# Fitting a helical minibinder to a RES domain protein

How can a small helical protein hold on to a surface where aromatic rings, charged side chains and loop backbone lie side by side? Covering nonpolar atoms is generally favorable, while covering polar ones costs them their bonds to water. This site, on a RES domain protein from Deinococci, presents both kinds. Every structure here is modelled, and each effect on binding comes from a calculation on the interface, with no laboratory measurement behind it.

The target sequence, which may be one domain of the protein: MPRLQAWRLVTRHRAETAFDGEGSFRYGNRWNHPGARVVYLASTASLAALEVLIHAESYAELPEYLAFPVTFDAELVLDPPRLPPDWRADPAPPSTKELGSRWAAEGASVLLRVPSAVVPWEHNYVLNVSHPQYRRVHVGEPRPFAFDPRLLKG

The starting minibinder, 69 residues long: SPDEGLPDSVETPEQAYRAGVNFIDAIEAEKRENGGIDDEQAAELVEEKYPKIHSLWEQGLAMVEAAQQ

Structure prediction before any mutation:
């Protein structure tokens, strides 16, 4: 069975809650409305970093980060049956939020593989932390991660 | 005003859904006006500027959580 690896980048102070799904439950994200306990993973650490940088360019300083490696069997991953035509829209469209919210509520799989709006030929994963099969997903030891300060200059 | 026409409380699933949509619209607007803020910071601004939208969103989340058990 092929094993896949993905990454979740969080600030150090959020390390103990990195996988509780509370952020997506309260605020939603591209692939879920508020009310679903999911977390988002990127297929690579560099994609995870790029996803963070899009929202951080106006900060004076970036905090310390931790990068969590996450591994799982490929059989745990569902691909969406079809993507909404506007899936990449900014701000995130109702269509993608509805798709992911239905997937989470139905419990169809523990992971959903979705394209990245930032790098559309690469993918992210939505991880349903409330799913019965969540225990089959391995969250490894986090690694310290710091952005090079030169990335934040305007 | 974004607070106009809103119900006094969230009592139905339809109201919970709408409360979430209104809240997300409000925090996305704050993030556009205040580049670089995150959801939590935007939520604080929404609470200050549009307390009814914020309160209905919290009620909607409570309803969803109760239904999920």
């Amino acid at each position: 069975m092929p094993r896949l690896q993905a990454w979740r980048l969080v600030t150090r102070h959020r390390a103990e809650t990195a996988f509780d799904g509370e952020g997506s439950f309260r605020y939603g994200n591209r692939w879920n409305h508020p009310g679903a306990r999911v977390v988002y993973l990127a297929s690579t650490a560099s994609l995870a970093a790029l996803e963070v940088l899009i929202h951080a360019e106006s900060y004076a300083e970036l905090p310390e980060y931790l990068a969590f490696p996450v591994t799982f069997d490929a059989e745990l991953v569902l691909d969406p049956p079809r993507l909404p035509p506007d899936w990449r829209a900014d701000p995130a469209p109702p269509s993608t939020k509805e798709l992911g919210s239905r997937w989470a509520a139905e419990g169809a799989s523990v992971l959903l593989r979705v394209p990245s709006a930032v790098v559309p030929w690469e993918h992210n994963y939505v991880l349903n932390v409330s799913h019965p099969q969540y225990r089959r997903v391995h969250v490894g030891e986090p690694r310290p991660f710091a952005f090079d300060p030169r990335l934040l200059k305007g | 005003s974004p607070d106009e026409g809103l119900p006094d409380s969230v009592e139905t699933p339809e109201q919970a859904y709408r409360a979430g949509v209104n809240f997300i619209d409000a925090i996305e607007a704050e993030k556009r006006e205040n580049g670089g803020i995150d959801d939590e910071q935007a939520a604080e601004l929404v609470e200050e500027k549009y307390p009814k939208i914020h309160s209905l969103w919290e009620q909607g989340l409570a309803m969803v959580e109760a239904a999920q058990q």

The target offers Phe25, Arg26 and Tyr27 on a helix, followed by a loop that includes Asn29, Asn32, His33, Pro34 and Arg37. Its Lys97 lies on another helix. Each design below is made from, and compared with, the best so far, called the reference. Edited positions always belong to the binder.

## W57Y

Trp57, on binder helix 3, lies against target Arg26 and Tyr27 and hydrogen-bonds to the Arg26 backbone. What happens when tyrosine takes its place?

The design underperforms in silico, and the start remains the reference. The model cannot place the variant with confidence. Tyrosine probably fails to match both the breadth of the indole ring and the position of its NH donor.

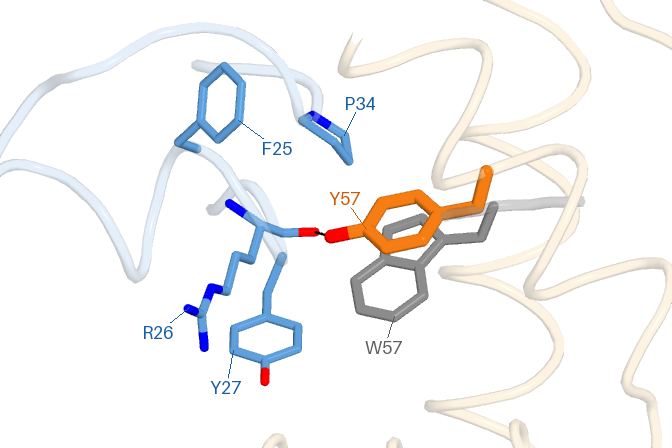
W57Y beside target Phe25, Arg26, Tyr27 and Pro34, with the old side chain gray, the new one orange and target residues blue. In every panel, a dashed line is a polar contact in that particular model; some don't hold up in repeat predictions, and the text doesn't count them.

## D39I

On helix 2, Asp39 rests against target Tyr27. How does a branched hydrocarbon compare with this carboxylate?

The modelled interface improves, and D39I enters the reference. Ile39 touches the same tyrosine, so a plausible explanation is that a nonpolar side chain suits the ring better in this setting.

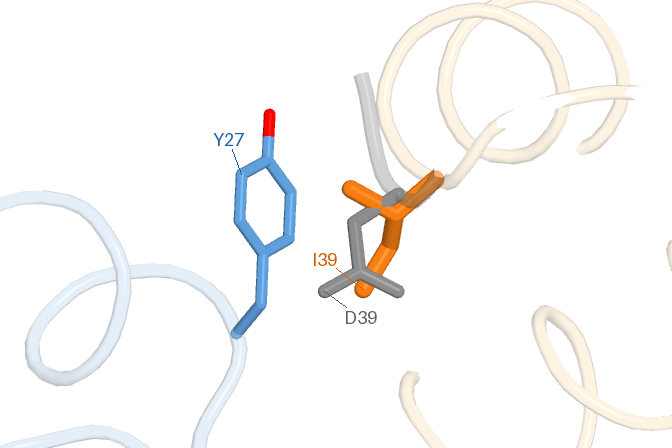
D39I next to target Tyr27.

## E48K

Glu48, also on helix 2, has no lasting contact with the target. What does reversing its charge do?

The design performs about the same in silico and is not kept. Lys48 finds no partner either. Elsewhere, binder Tyr17 gains a hydrogen bond to target Glu98, while binder Glu40 loses a salt bridge to target Arg14.

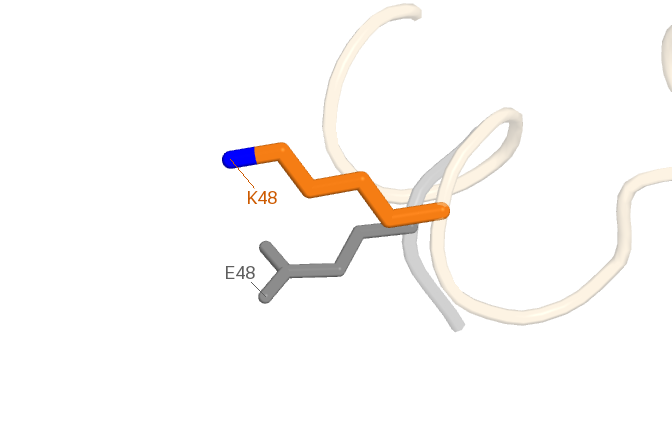
E48K, with no target residue near enough to draw.

## E65L

Glu65, on helix 3, contacts target Phe25 and forms a salt bridge with target Arg37. How does uncharged leucine fare between them?

The modelled interface deteriorates sharply, so Glu65 stays. No reliable binding arrangement emerges. Leucine could in principle cover the phenyl ring, but it cannot pair with arginine, which suggests that the charge matters here.

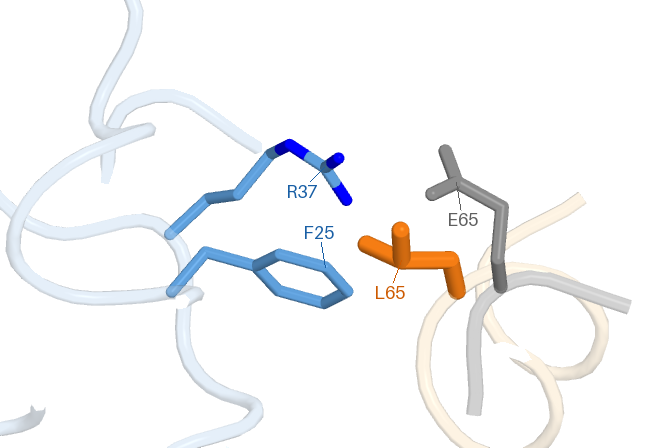
E65L overlaid on the reference pose, near target Phe25 and Arg37.

## I24A/G36Q/W57F

Ile24, on helix 1, touches target Tyr27 and Pro34. Loop residue Gly36 has no steady partner, and Trp57 meets target Arg26 and Tyr27. What follows from shrinking two side chains and adding one in the loop?

This design underperforms heavily in silico and is set aside, with no dependable placement on the target. Alanine offers less packing surface, and phenylalanine lacks tryptophan's hydrogen-bond donor. The latter fits the W57Y result, but the three effects cannot be separated.

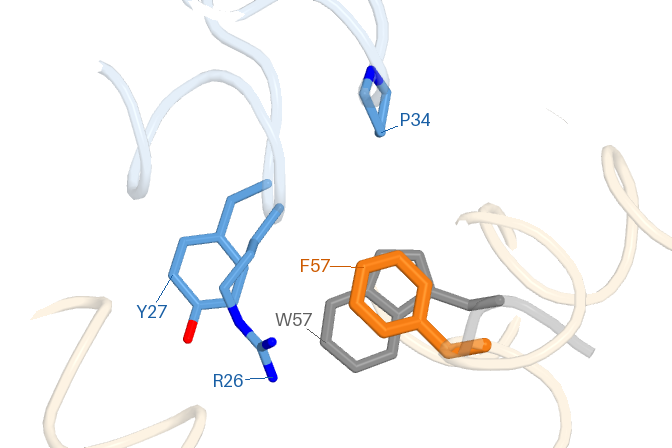
W57F with target Arg26, Tyr27 and Pro34.

## L61S

Leu61, on helix 3, sits among target Phe25, Arg26 and Pro34. What does a small, polar serine do there?

The modelled interface deteriorates greatly, and leucine is retained. The binder's position becomes uncertain. Serine probably leaves a gap where leucine covers two rings and the hydrocarbon stretch of the arginine.

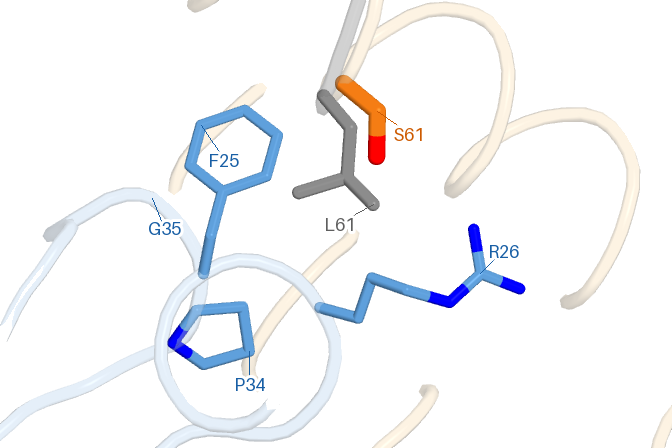
L61S overlaid on the reference pose, among target Phe25, Arg26, Pro34 and Gly35.

## I24F

Ile24 leans on target Tyr27 and Pro34. How does a larger, aromatic side chain suit these two rings?

In silico, the design underperforms by a wide margin and is dropped. Phe24 still touches both residues, binder Ala43 now meets target Tyr27, and binder Glu58 forms a salt bridge with target Arg26. However, binder Trp57 loses its backbone hydrogen bond, and binder Tyr17 and Val64 part from target His33 and Gly35, respectively. The bulkier ring may shift the binder enough to spoil contacts elsewhere.

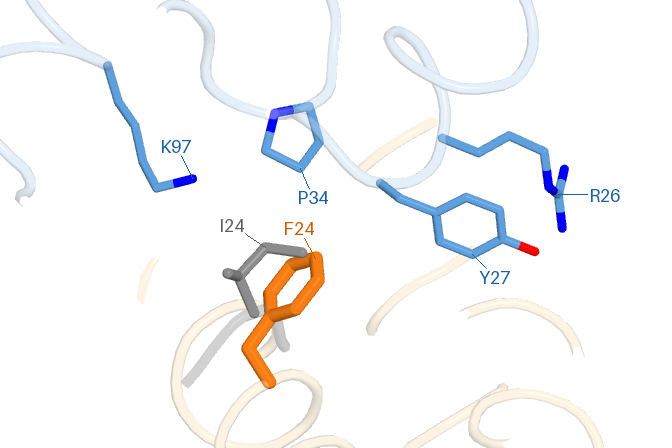
I24F with target Arg26, Tyr27, Pro34 and Lys97.

## E28F/I37R/D38K

Glu28, on helix 1, only grazes target Pro91, while loop residues Ile37 and Asp38 make no consistent contact. What comes of installing a ring and two positive charges?

A steep deterioration of the modelled interface leaves the reference unchanged. There is no trustworthy pose, and the sparse original contacts do not explain the result. The large shift toward positive charge might be unfavorable near the target's arginines and lysine.

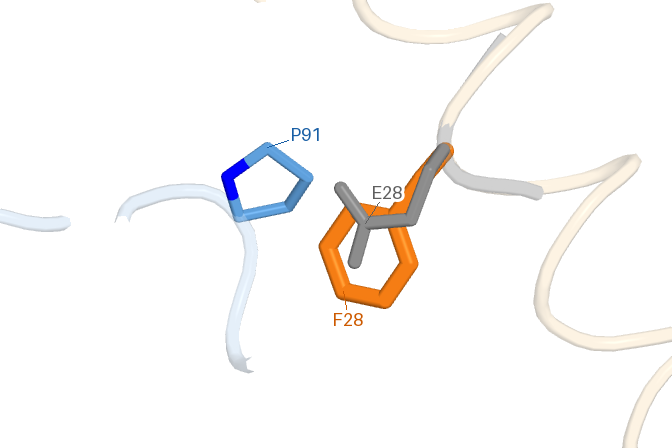
E28F overlaid on the reference pose, near target Pro91.

## Y17F/E28L/I39R

Tyr17, on helix 1, lies against target His33, Glu28 brushes target Pro91, and Ile39 contacts target Tyr27. What if the first two become less polar and the third becomes charged?

The design strongly underperforms in silico, and none of its edits is kept. Its contacts cannot be assigned reliably. The missing hydroxyl, the missing carboxylate or the long arginine could each contribute.

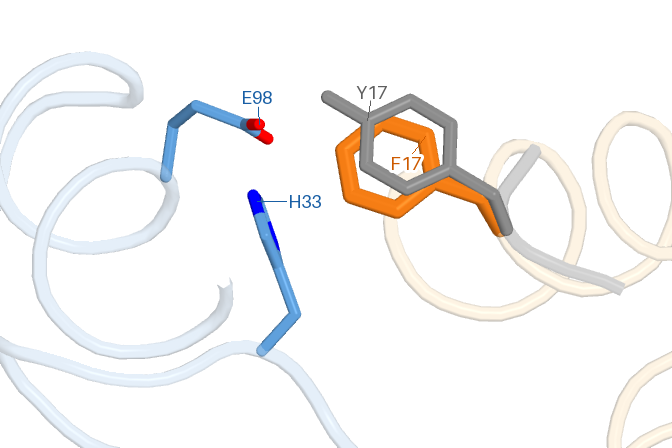
Y17F overlaid on the reference pose, beside target His33 and Glu98.

## E28I/L61F/Q68A

Leu61 nestles against target Phe25, Arg26 and Pro34. Glu28 skims target Pro91, and Gln68, on helix 3, lightly touches target Phe25, Gly35 and Arg37. How do three nonpolar replacements fare?

The modelled interface deteriorates severely, and the reference stands. No convincing complex is predicted. Together with L61S, this could mean that position 61 needs leucine's size and shape, although the other two edits cloud that inference.

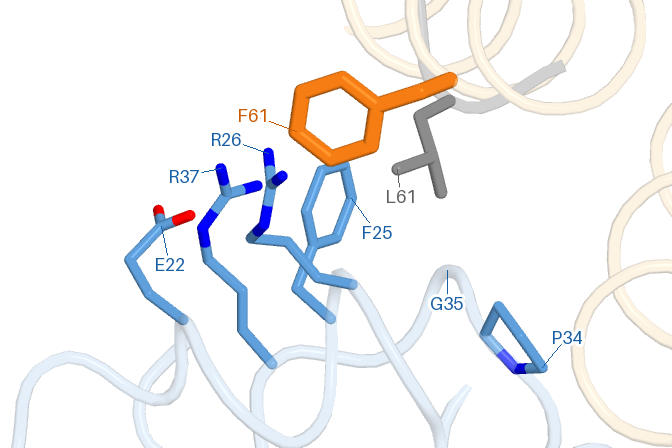
L61F overlaid on the reference pose, with target residues including Phe25, Arg26 and Pro34.

## G20V/E28Y/G36R

Gly20, on helix 1, just reaches target Pro34, Glu28 has marginal contact with target Pro91, and Gly36 has no regular partner. What happens when all three grow?

The design falls far below the reference in silico and is discarded. The model settles on no clear arrangement. Valine may crowd the target proline where glycine leaves room, but that edit is not tested alone.

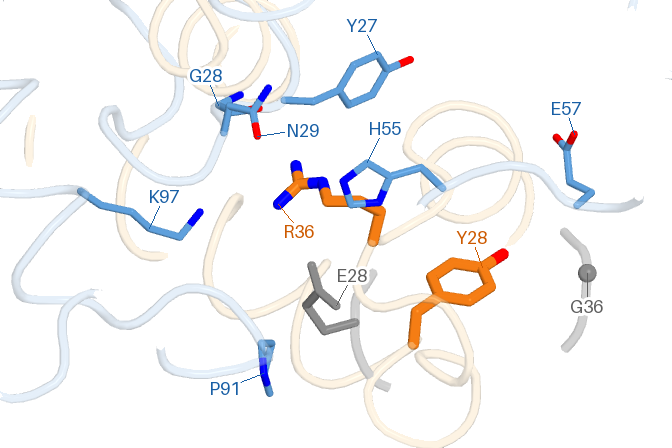
E28Y and G36R overlaid on the reference pose, with target residues including Tyr27, Glu57, Pro91 and Lys97.

## I24Q

Ile24 provides nonpolar contact with target Tyr27 and Pro34. What changes with glutamine, a flexible side chain ending in an amide?

The modelled interface improves greatly, and I24Q joins D39I in the reference. Gln24 hydrogen-bonds to target His33 and to the backbone of target Asn29 and Asn32, while fitting against the target's Gly28, Pro34 and Lys97.

Nearby, binder Tyr17 gains a hydrogen bond to target His33, binder Val21 meets that same histidine, and binder Ile27 reaches target Tyr27. The salt bridge from binder Glu40 to target Arg14 is lost. An amide both donates and accepts hydrogen bonds, so it probably satisfies polar loop groups that neither isoleucine nor phenylalanine can.

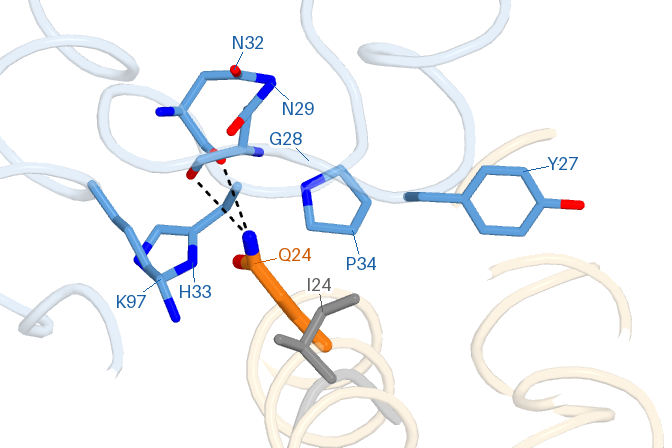
I24Q with target residues including Asn29, Asn32, His33, Pro34 and Lys97.

## R18Q

Arg18, on helix 1, makes no persistent target contact. What is the effect of removing its charge?

The computed result is essentially unchanged, and Arg18 stays. Gln18 is likewise unengaged. Binder Tyr17 trades its hydrogen bond to target His33 for contact with target Ser101, and binder Glu40 leaves target Tyr27, apparently at little net cost.

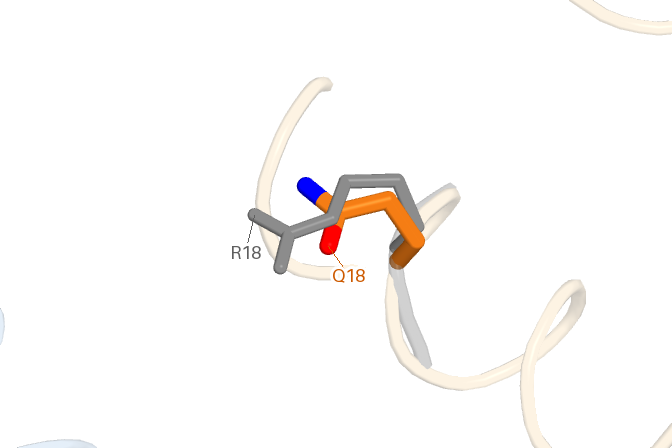
R18Q, with no target residue within drawing range.

## I27H/D38S/I39D

Ile27, on helix 1, and Ile39 both touch target Tyr27, while Asp38 now rests against target Glu57. What if both isoleucines become polar and the loop aspartate becomes serine?

This design outperforms the reference in silico and replaces it, with all three edits carried forward. His27 and Asp39 keep contact with the tyrosine, and Ser38 only brushes the glutamate. Binder Glu40 no longer packs against target Tyr27, and binder Gln68 loses a hydrogen bond to target Arg37.

Serine may relieve repulsion between two acids, and histidine may suit the tyrosine ring, but neither can be credited alone. I39D undoes the earlier D39I, so either isoleucine's advantage depends on its neighbors or the other edits outweigh its loss.

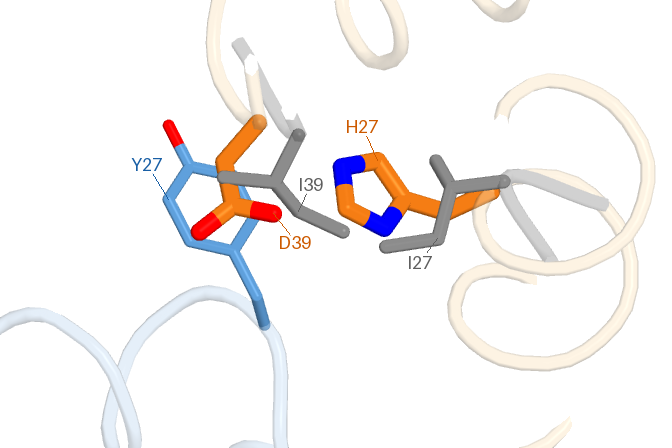
I39D and I27H beside target Tyr27.

## Q24H/G36N/L61Y

Gln24 hydrogen-bonds to target Asn29, Asn32 and His33. Gly36 grazes target Glu57, and Leu61 covers target Phe25, Arg26 and Pro34. How do two polar rings and a loop asparagine compare?

The modelled interface deteriorates drastically, so the reference holds. The variant has no well-defined pose. Histidine may miss the amide's bonding geometry, and tyrosine may be too large at position 61, though the individual costs are unknown.

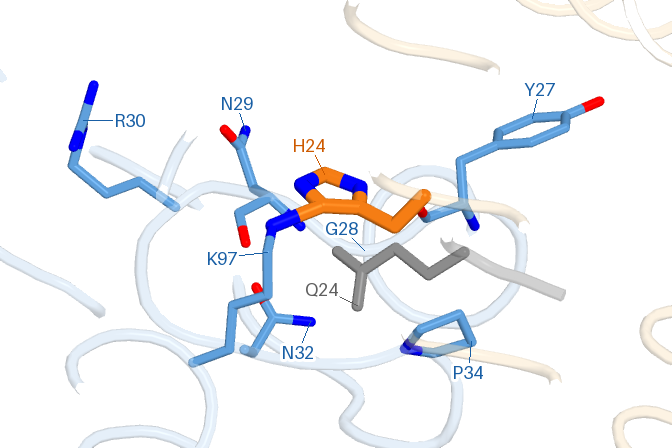
Q24H with target residues including Asn29, Asn32, Pro34 and Lys97.

## E40R

Glu40, on helix 2, now makes only glancing contact with target Arg14 and Tyr27. What does a positive charge do here?

The design is roughly level with the reference in silico and is not adopted. Arg40 skims the tyrosine, and binder Arg32 gains contact with target Pro91. Position 40 appears peripheral in this arrangement.

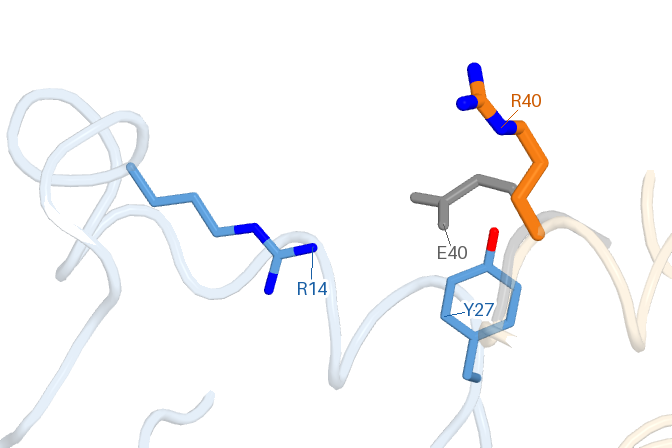
E40R near target Arg14 and Tyr27.

## G36K

Gly36 sits in the binder loop, just within reach of target Glu57. How does lysine fare beside that acid?

The modelled interface holds about steady, and glycine remains. Lys36 lies against the glutamate, and binder Gln24 picks up contact with target Gly28. No salt bridge appears, which may explain why the opposite charges bring no clear benefit.

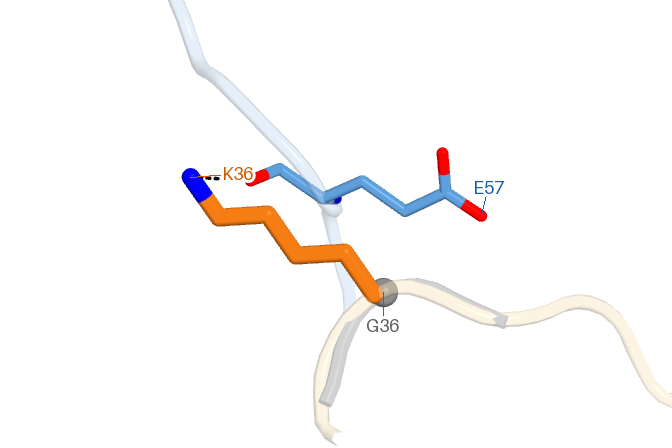
G36K next to target Glu57.

## P2E

Pro2, in the binder's N-terminal loop, has no stable target contact. What follows from replacing it with glutamate?

Little changes in silico, and the edit is left out. Glu2 also lacks a partner, consistent with a position outside the interface.

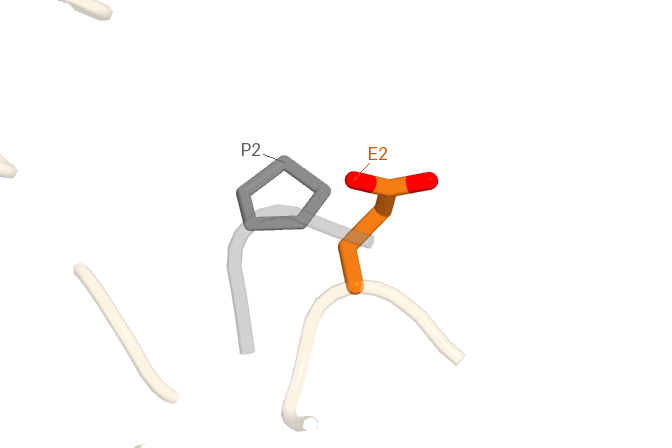
P2E, with no target residue close enough to show.

## The resulting design and what the target favors

The best design overall is the one produced by I27H/D38S/I39D. It differs from the start by I24Q/I27H/D38S, far outperforms it in silico, and has a confidently predicted interface.

Its sequence: SPDEGLPDSVETPEQAYRAGVNFQDAHEAEKRENGGISDEQAAELVEEKYPKIHSLWEQGLAMVEAAQQ

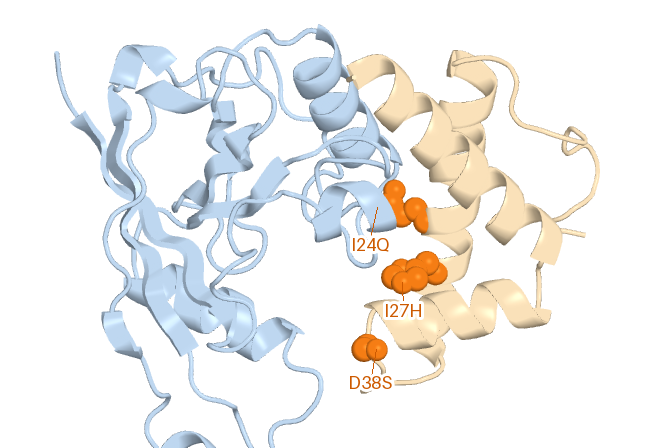
The whole final complex, with the target pale blue, the binder pale orange and side chains that differ from the start as orange spheres.

On helix 1, the predictions favor glutamine at position 24, where an amide can bond to the target's Asn29, Asn32 and His33. Around it, binder Tyr17 and Val21 engage target His33, and binder Glu28 forms a salt bridge with target Lys97. Binder Phe23, His27 and Asp39 surround target Tyr27, which accepts both polar and nonpolar neighbors in the models.

On helix 3, they favor tryptophan at 57 for its broad ring and its bond to the target Arg26 backbone, a medium-sized aliphatic leucine at 61, and an acidic glutamate at 65 opposite target Arg37. Binder Val64 adds cover for target Phe25. The single edits at binder positions 2, 18, 36, 40 and 48 make little computed difference.

The predictions argue against phenylalanine at 24, tyrosine at 57, serine at 61 and leucine at 65. Aromatic rings at 61, added bulk at 20 and hydrophobic replacements for Glu28 also call for caution, though that evidence comes only from combined edits.